Q: What is the target, and where is its site?

A: It is a STAS domain-containing protein from Streptomyces, possibly just one domain. The site spans hydrophobic helical surfaces and neighboring loops with acidic residues. All structures and binding outcomes here come from computation, not experiment.

Q: The target sequence is: MGTRIALSPGGRAATLTVDSDIDDRARPGIESAAARLPFTVRYLTLDLARVDFVDSSLLHVLRTVDLSVSGRGGLLRVRGLRPQPSRLLTLAADLWPEARWQAYAATAGSN

The starting nanobody, numbered sequentially along its chain, is: QVQLQESGGGLVQSGGSLRLSCAASRNIAIFSSVGWYRQAPGNQRELVASIRMSGRANYVDSVKGRFTISRDIAENTVYLQMNSLNPEDTAVYYCKGDLSYFEDKRNYWGKGTQVTVSS

Backbone model:
């Protein structure tokens, strides 16, 4: 189990902490954890501080989770990008400049 | 822009070994998978082996037990270790990165490296 959820006392904020590589094996568990969050959660932090390696599965996770949270009027942010995940998001921003990849990459270390 | 560059081809005697490298100019993990293909004269380019960035590999039957595909994420490189080579393995070997991003399914190809196996 490489994914943990912590809720704020009022249930309006949550942190989803990933403690494994993000690849095709980890993706379903991360997306399922986000999908099970109480609908009262308006502020979701995806904490990647312990994630050394990601492949393109990170892009799918971010889109799926962002759509879920924004669909209920909430906001997703990413925290703790390590060098390799940050470089992957920067490359994705170059390939798909119309998407939000640059925004996630820019928040590395900005807590 | 991501570029793929193959190396490690050459001439080898039957029964010999070669190791091919596919180096990506940027983060290779952007690809959903990286594969080795080969094309002999007069034939269509065909898959040999592929690897997902998670490390899961697939092989065509004709190379199982003889070829091993692997990846080194830190070096942005995918390898094909080819053992017990025979003349039927003679071909140009190409590295292919499969970019699968929702509706955008671009493929990236290297320029190829020649492998020649003599009797």
């Amino acid at each position: 189990m490489g994914t943990r959820i912590a809720l704020s006392p009022g249930g309006r904020a949550a942190t989803l902490t990933v403690d494994s590589d993000i690849d095709d094996r980890a993706r379903p568990g991360i997306e399922s954890a986000a999908a099970r969050l109480p609908f009262t959660v308006r502020y979701l932090t995806l904490d990647l501080a312990r994630v050394d390696f990601v492949d393109s599965s990170l892009l799918h996770v971010l889109r799926t989770v962002d759509l879920s949270v924004s669909g209920r009027g909430g906001l997703l942010r990413v925290r703790g990008l390590r060098p390799q995940p940050s470089r992957l998001l920067t490359l994705a921003a170059d390939l798909w400049p119309e998407a939000r990849w640059q925004a996630y990459a820019a928040t590395a270390g900005s807590n | 822009q991501v570029q793929l560059q193959e190396s490690g081809g050459g001439l080898v005697q039957s029964g010999g070994s070669l190791r091919l490298s596919c180096a990506a100019s940027r983060n290779i993990a952007i690809f959903s998978s990286v594969g080795w293909y080969r094309q002999a004269p007069g034939n269509q380019r065909e898959l040999v082996a592929s690897i997902r960035m998670s490390g899961r590999a697939n092989y065509v039957d004709s190379v199982k037990g003889r070829f091993t595909i692997s990846r080194d994420i830190a070096e942005n490189t995918v390898y094909l270790q080819m053992n017990s080579l025979n003349p039927e393995d003679t071909a140009v070997y190409y590295c292919k990165g499969d970019l699968s991003y929702f509706e955008d399914k671009r493929n990236y190809w290297g320029k190829g490296t020649q492998v020649t196996v003599s009797s």

How is each change judged?

A: Each step changes the nanobody and is compared with the parent, the best design so far.

Q: What does I30S do? In CDR1, I30 packs against the target's L88, L91, A92 and L95.

A: It is predicted to weaken binding greatly, and no reliable pose emerges. Small, polar serine probably cannot cover this hydrophobic patch.

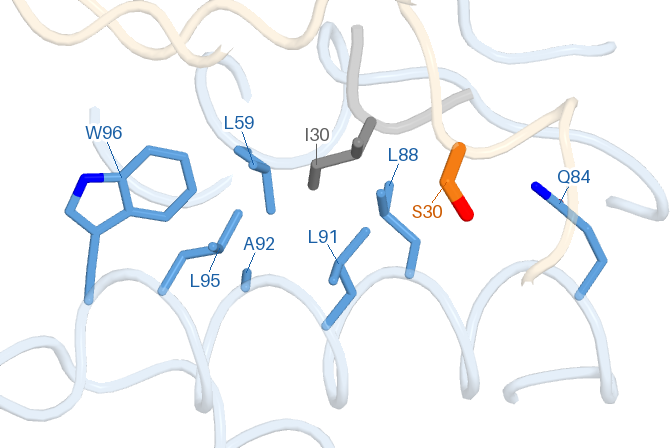
I30S near target L88, L91, A92 and L95, with the old side chain gray, the new orange and target residues blue. Throughout, dashed lines are the polar contacts of just the one model drawn; the text goes by what most predictions agree on, which may be fewer bonds.

Q: And R26F? This CDR1 arginine touches target L91 and forms a salt bridge with target D94.

A: It ranks lower. Phenylalanine keeps the L91 contact but cannot pair with D94, a likely cost. Nanobody V2 and N27 also lose their packing on target L91 and L88, respectively.

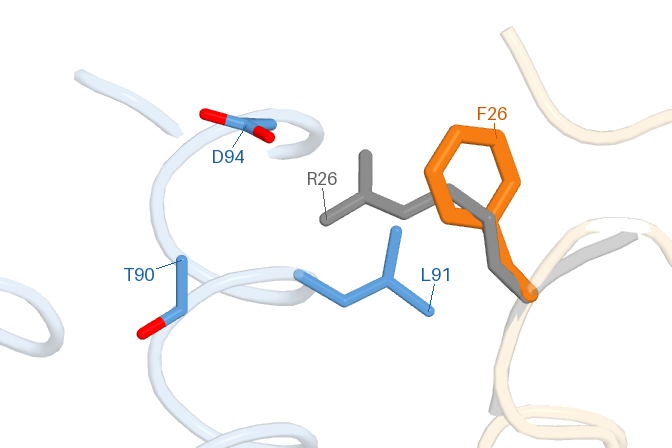
R26F beside target T90, L91 and D94.

Q: What about A29L? In CDR1, A29 rests on target F53 and D55, with a backbone-to-backbone hydrogen bond to target S56.

A: It is predicted to be neutral, so the parent stays. Leucine keeps those contacts, apparently gaining nothing from its size. The same V2 and N27 packing disappears, suggesting that loss alone matters little.

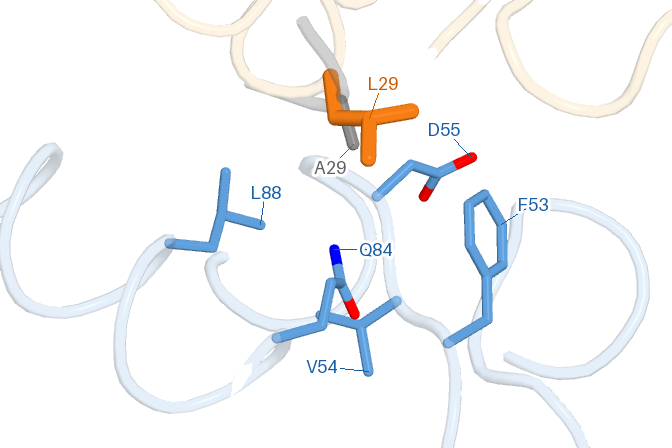
A29L beside target F53, D55 and L88.

Q: F31, also in CDR1, only grazes target S56. How does F31Q fare?

A: It is expected to reduce affinity. Glutamine still grazes S56, and the V2 and N27 packing goes again, so the contacts offer no clear explanation.

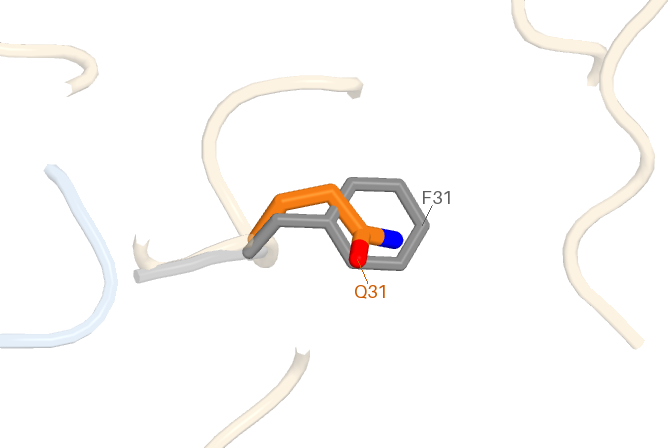
F31Q, with no target residue close enough to draw.

Q: And F31I, at that same lightly touching position?

A: This also ranks lower. Isoleucine makes no lasting target contact, and V2 and N27 lose their packing. Position 31 may help shape the loop, for which hydrophobicity alone seems insufficient.

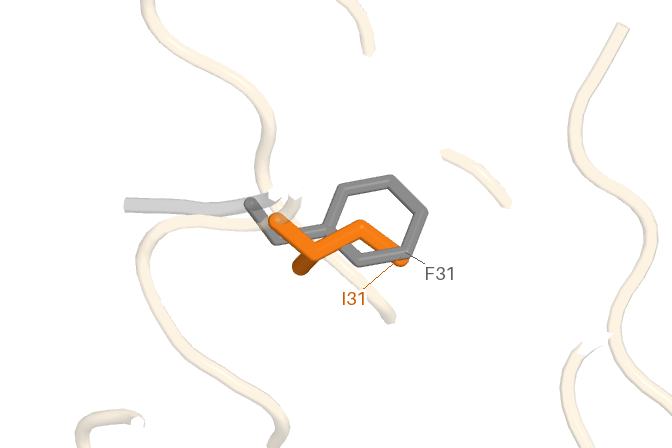
F31I, with no target residue near enough to show.

Q: What does I30V do where isoleucine meets target L88, L91, A92 and L95?

A: It is predicted to weaken binding. Valine, one carbon shorter, keeps L88 and L91 but loses A92 and L95, suggesting that reach matters.

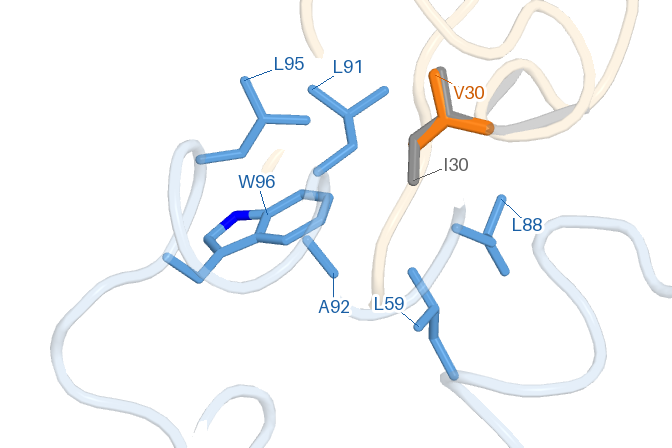
I30V near target L88, L91, A92 and L95.

Q: And I30L, against the same patch?

A: It is predicted to be severely damaging, leaving no dependable pose. Leucine matches isoleucine in size but branches farther from the backbone, so shape probably matters too.

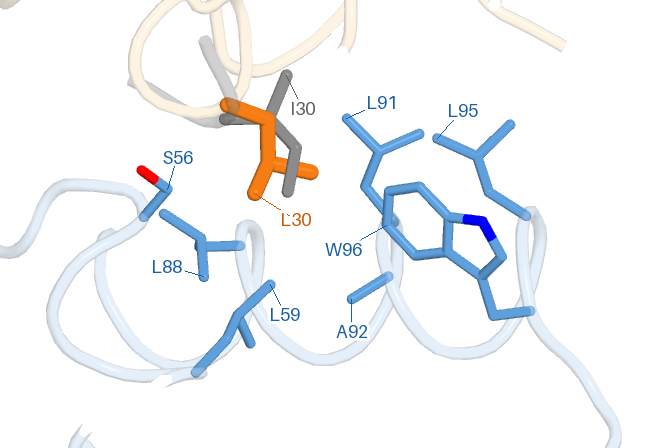
I30L facing target L88, L91, A92 and L95.

Q: What about N27Y, I30T, S54P and F102L together? In CDR1, N27 hydrogen-bonds to target Q84's backbone and touches L88, while I30 covers its patch. S54 in CDR2 touches target D23, and F102 in CDR3 meets target H60 and R63.

A: The combination ranks far lower, without a trustworthy pose. Polar threonine at position 30 is a plausible cause, but no change is isolated.

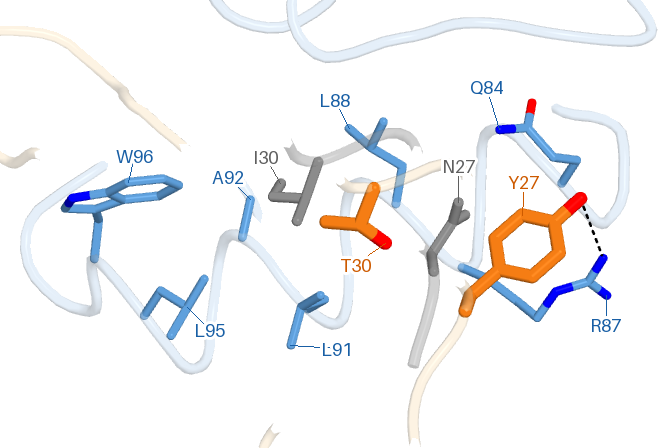
I30T and N27Y near target Q84, L88, L91 and L95.

Q: How about R26E, A29N, L99W and F102E? R26 pairs with target D94, A29 meets target F53, D55 and S56, L99 in CDR3 touches target W96, and F102 meets target H60 and R63.

A: Together they are predicted to be strongly deleterious, and the pose is uncertain. Glutamate at 26 could repel D94, though any of the four might contribute.

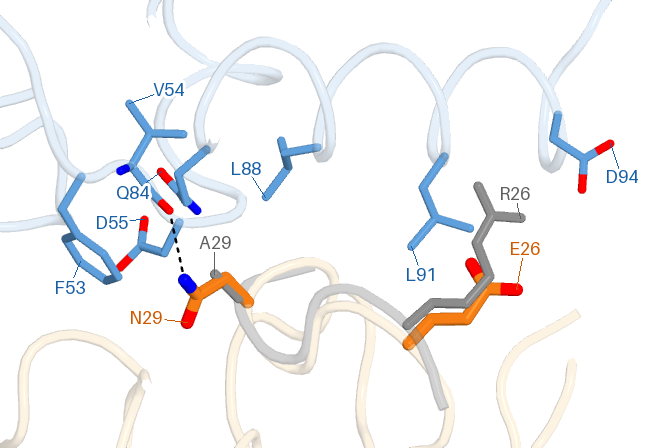
A29N and R26E near target F53, D55, L91 and D94.

Q: What does A29I do, where alanine meets target F53, D55 and S56?

A: It is expected to reduce affinity. Isoleucine keeps F53 and the S56 bond but trades D55 for target L88, which nanobody N27 and I30 stop packing against. Nanobody R56 also nears the like-charged target R25. Branching close to the backbone may disturb the loop in a way leucine does not.

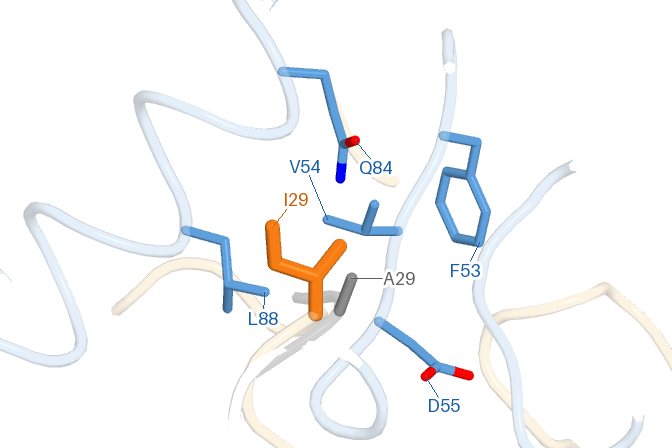
A29I beside target F53, D55 and L88.

Q: And N27Q, where asparagine bonds to target Q84's backbone and touches L88?

A: It is predicted to strengthen binding and becomes the parent. Glutamine instead packs against target R87 and hydrogen-bonds to its backbone, while V2 leaves target L91. The longer side chain may place its amide more comfortably.

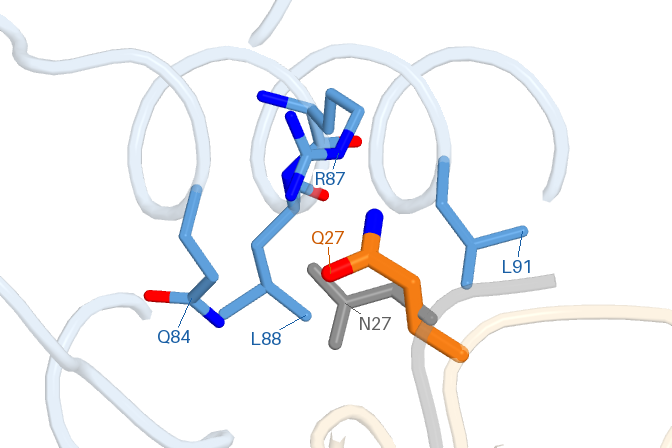
N27Q near target Q84, R87 and L88.

Q: In CDR3, Y101 now lies against target L59, R63, W96 and W101. What does Y101A do?

A: It is predicted to be advantageous and is carried forward. Alanine touches only target H60, but nanobody I30 gains target W96 and F102 gains target L59. Removing the ring probably lets these neighbors settle closer.

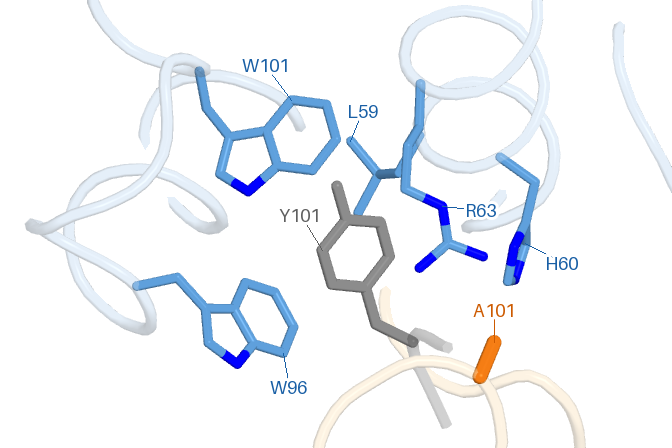
Y101A among target L59, H60, R63, W96 and W101.

Q: And F102A, with F102 now against target L59, H60 and W101?

A: It is predicted to be tolerated, without gain, so the parent stays. Alanine touches target R63. Nanobody A101 and R106 pick up target W96 while I30 loses target L95, so the shifts may cancel.

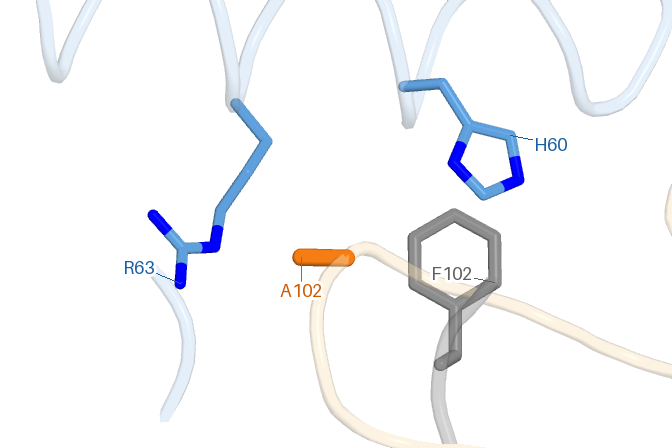
F102A near target H60 and R63, with the old binder laid onto the new pose.

Q: What does I30L do in this parent, where I30 touches target L88, L91, A92, L95 and W96?

A: It again ranks far lower. Leucine loses only A92, and nanobody A101 gains target W96. That hardly explains so large a drop, though it fits a need for isoleucine's shape.

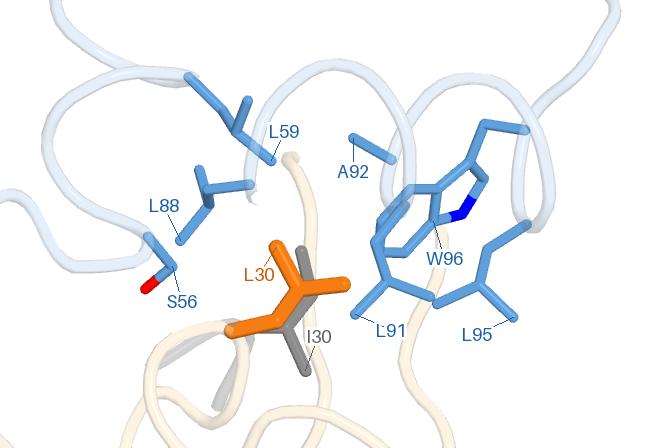
I30L among target L88, L91, A92, L95 and W96.

Q: What about E103D? This CDR3 glutamate initially pairs with target R63 but has no stable partner in the current parent.

A: It is predicted to be neutral and is not kept. Aspartate also lacks a stable partner, so shortening the side chain probably matters little.

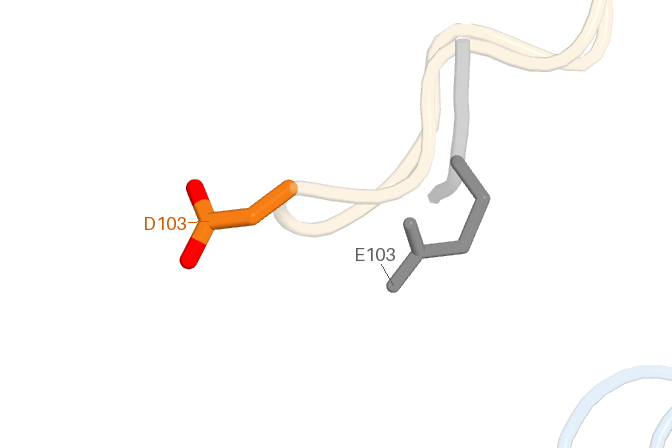
E103D, with the old binder laid onto the new pose and no target residue close enough to draw.

Q: And L99M, where leucine touches target W96?

A: It ranks about level, leaving the parent in place. Flexible methionine keeps W96 and reaches target L95, but the extra contact apparently adds little.

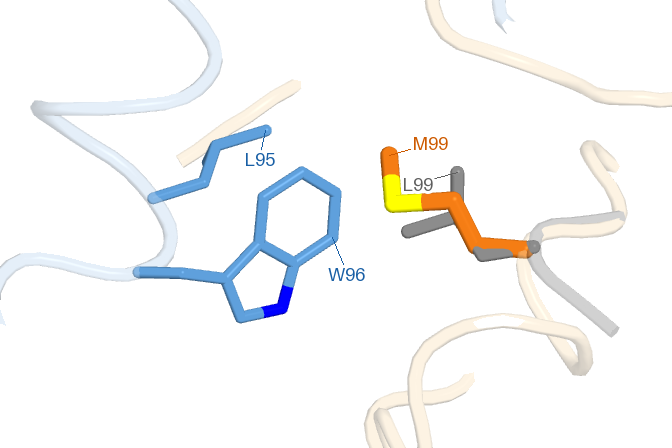
L99M beside target L95 and W96.

Q: How do A29R, F31L, L99F and F102A fare together? On the target, A29 meets F53, D55 and S56, F31 grazes S56, L99 touches W96, and F102 meets L59, H60 and W101.

A: They are expected to enhance affinity and form the new parent. R29 packs against target D55 and L88 and keeps its S56 bond, while the backbones of L31 and nanobody S32 also bond to S56. F99 spans target S56, L59 and W96, and A102 touches target R63. Nanobody Q27 moves from target R87 to L91, R26 gains target L95, and framework I73 leaves target F53.

Extra hydrogen bonds and broader aromatic packing may explain the gain, but no single change can be credited. F102A alone is predicted to be neutral.

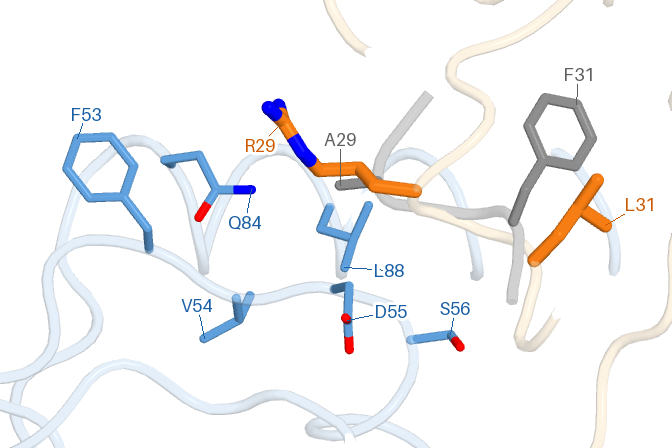
A29R and F31L near target D55, S56 and L88.

Q: Which design is best overall?

A: That last parent, carrying N27Q, A29R, F31L, L99F, Y101A and F102A. It ranks far higher than the start, with a confidently predicted interface.

Its sequence is: QVQLQESGGGLVQSGGSLRLSCAASRQIRILSSVGWYRQAPGNQRELVASIRMSGRANYVDSVKGRFTISRDIAENTVYLQMNSLNPEDTAVYYCKGDFSAAEDKRNYWGKGTQVTVSS

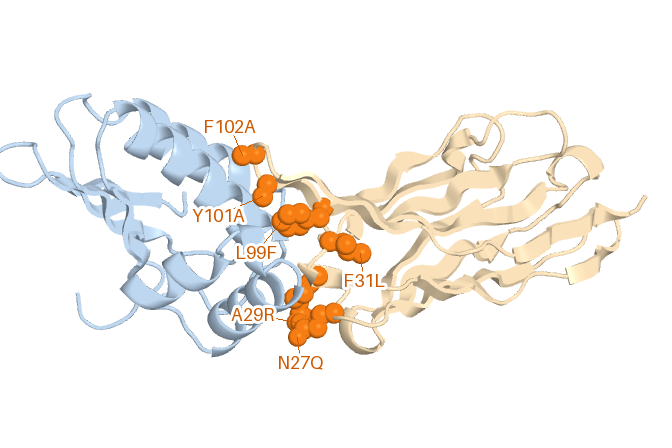
The final complex, with the target pale blue, the binder pale orange and side chains that differ from the start as orange spheres.

Q: What does this target want from a binder?

A: Above all, the predictions favor isoleucine at nanobody position 30, against target L88, L91, A92, L95 and W96. They also favor arginine at 26 opposite target D94, glutamine over asparagine at 27, and small alanine over tyrosine at 101. Positions 102 and 103 seem more forgiving.

The best model also hydrogen-bonds target S56 through the CDR1 backbone, lays F99 against target L59 and W96, and pairs nanobody R52 and R56 with target D24 and R106 with target E98, though these features are not tested separately.

The predictions argue against shortening or reshaping position 30, giving up the positive charge at 26, isoleucine at 29, and glutamine or isoleucine at 31.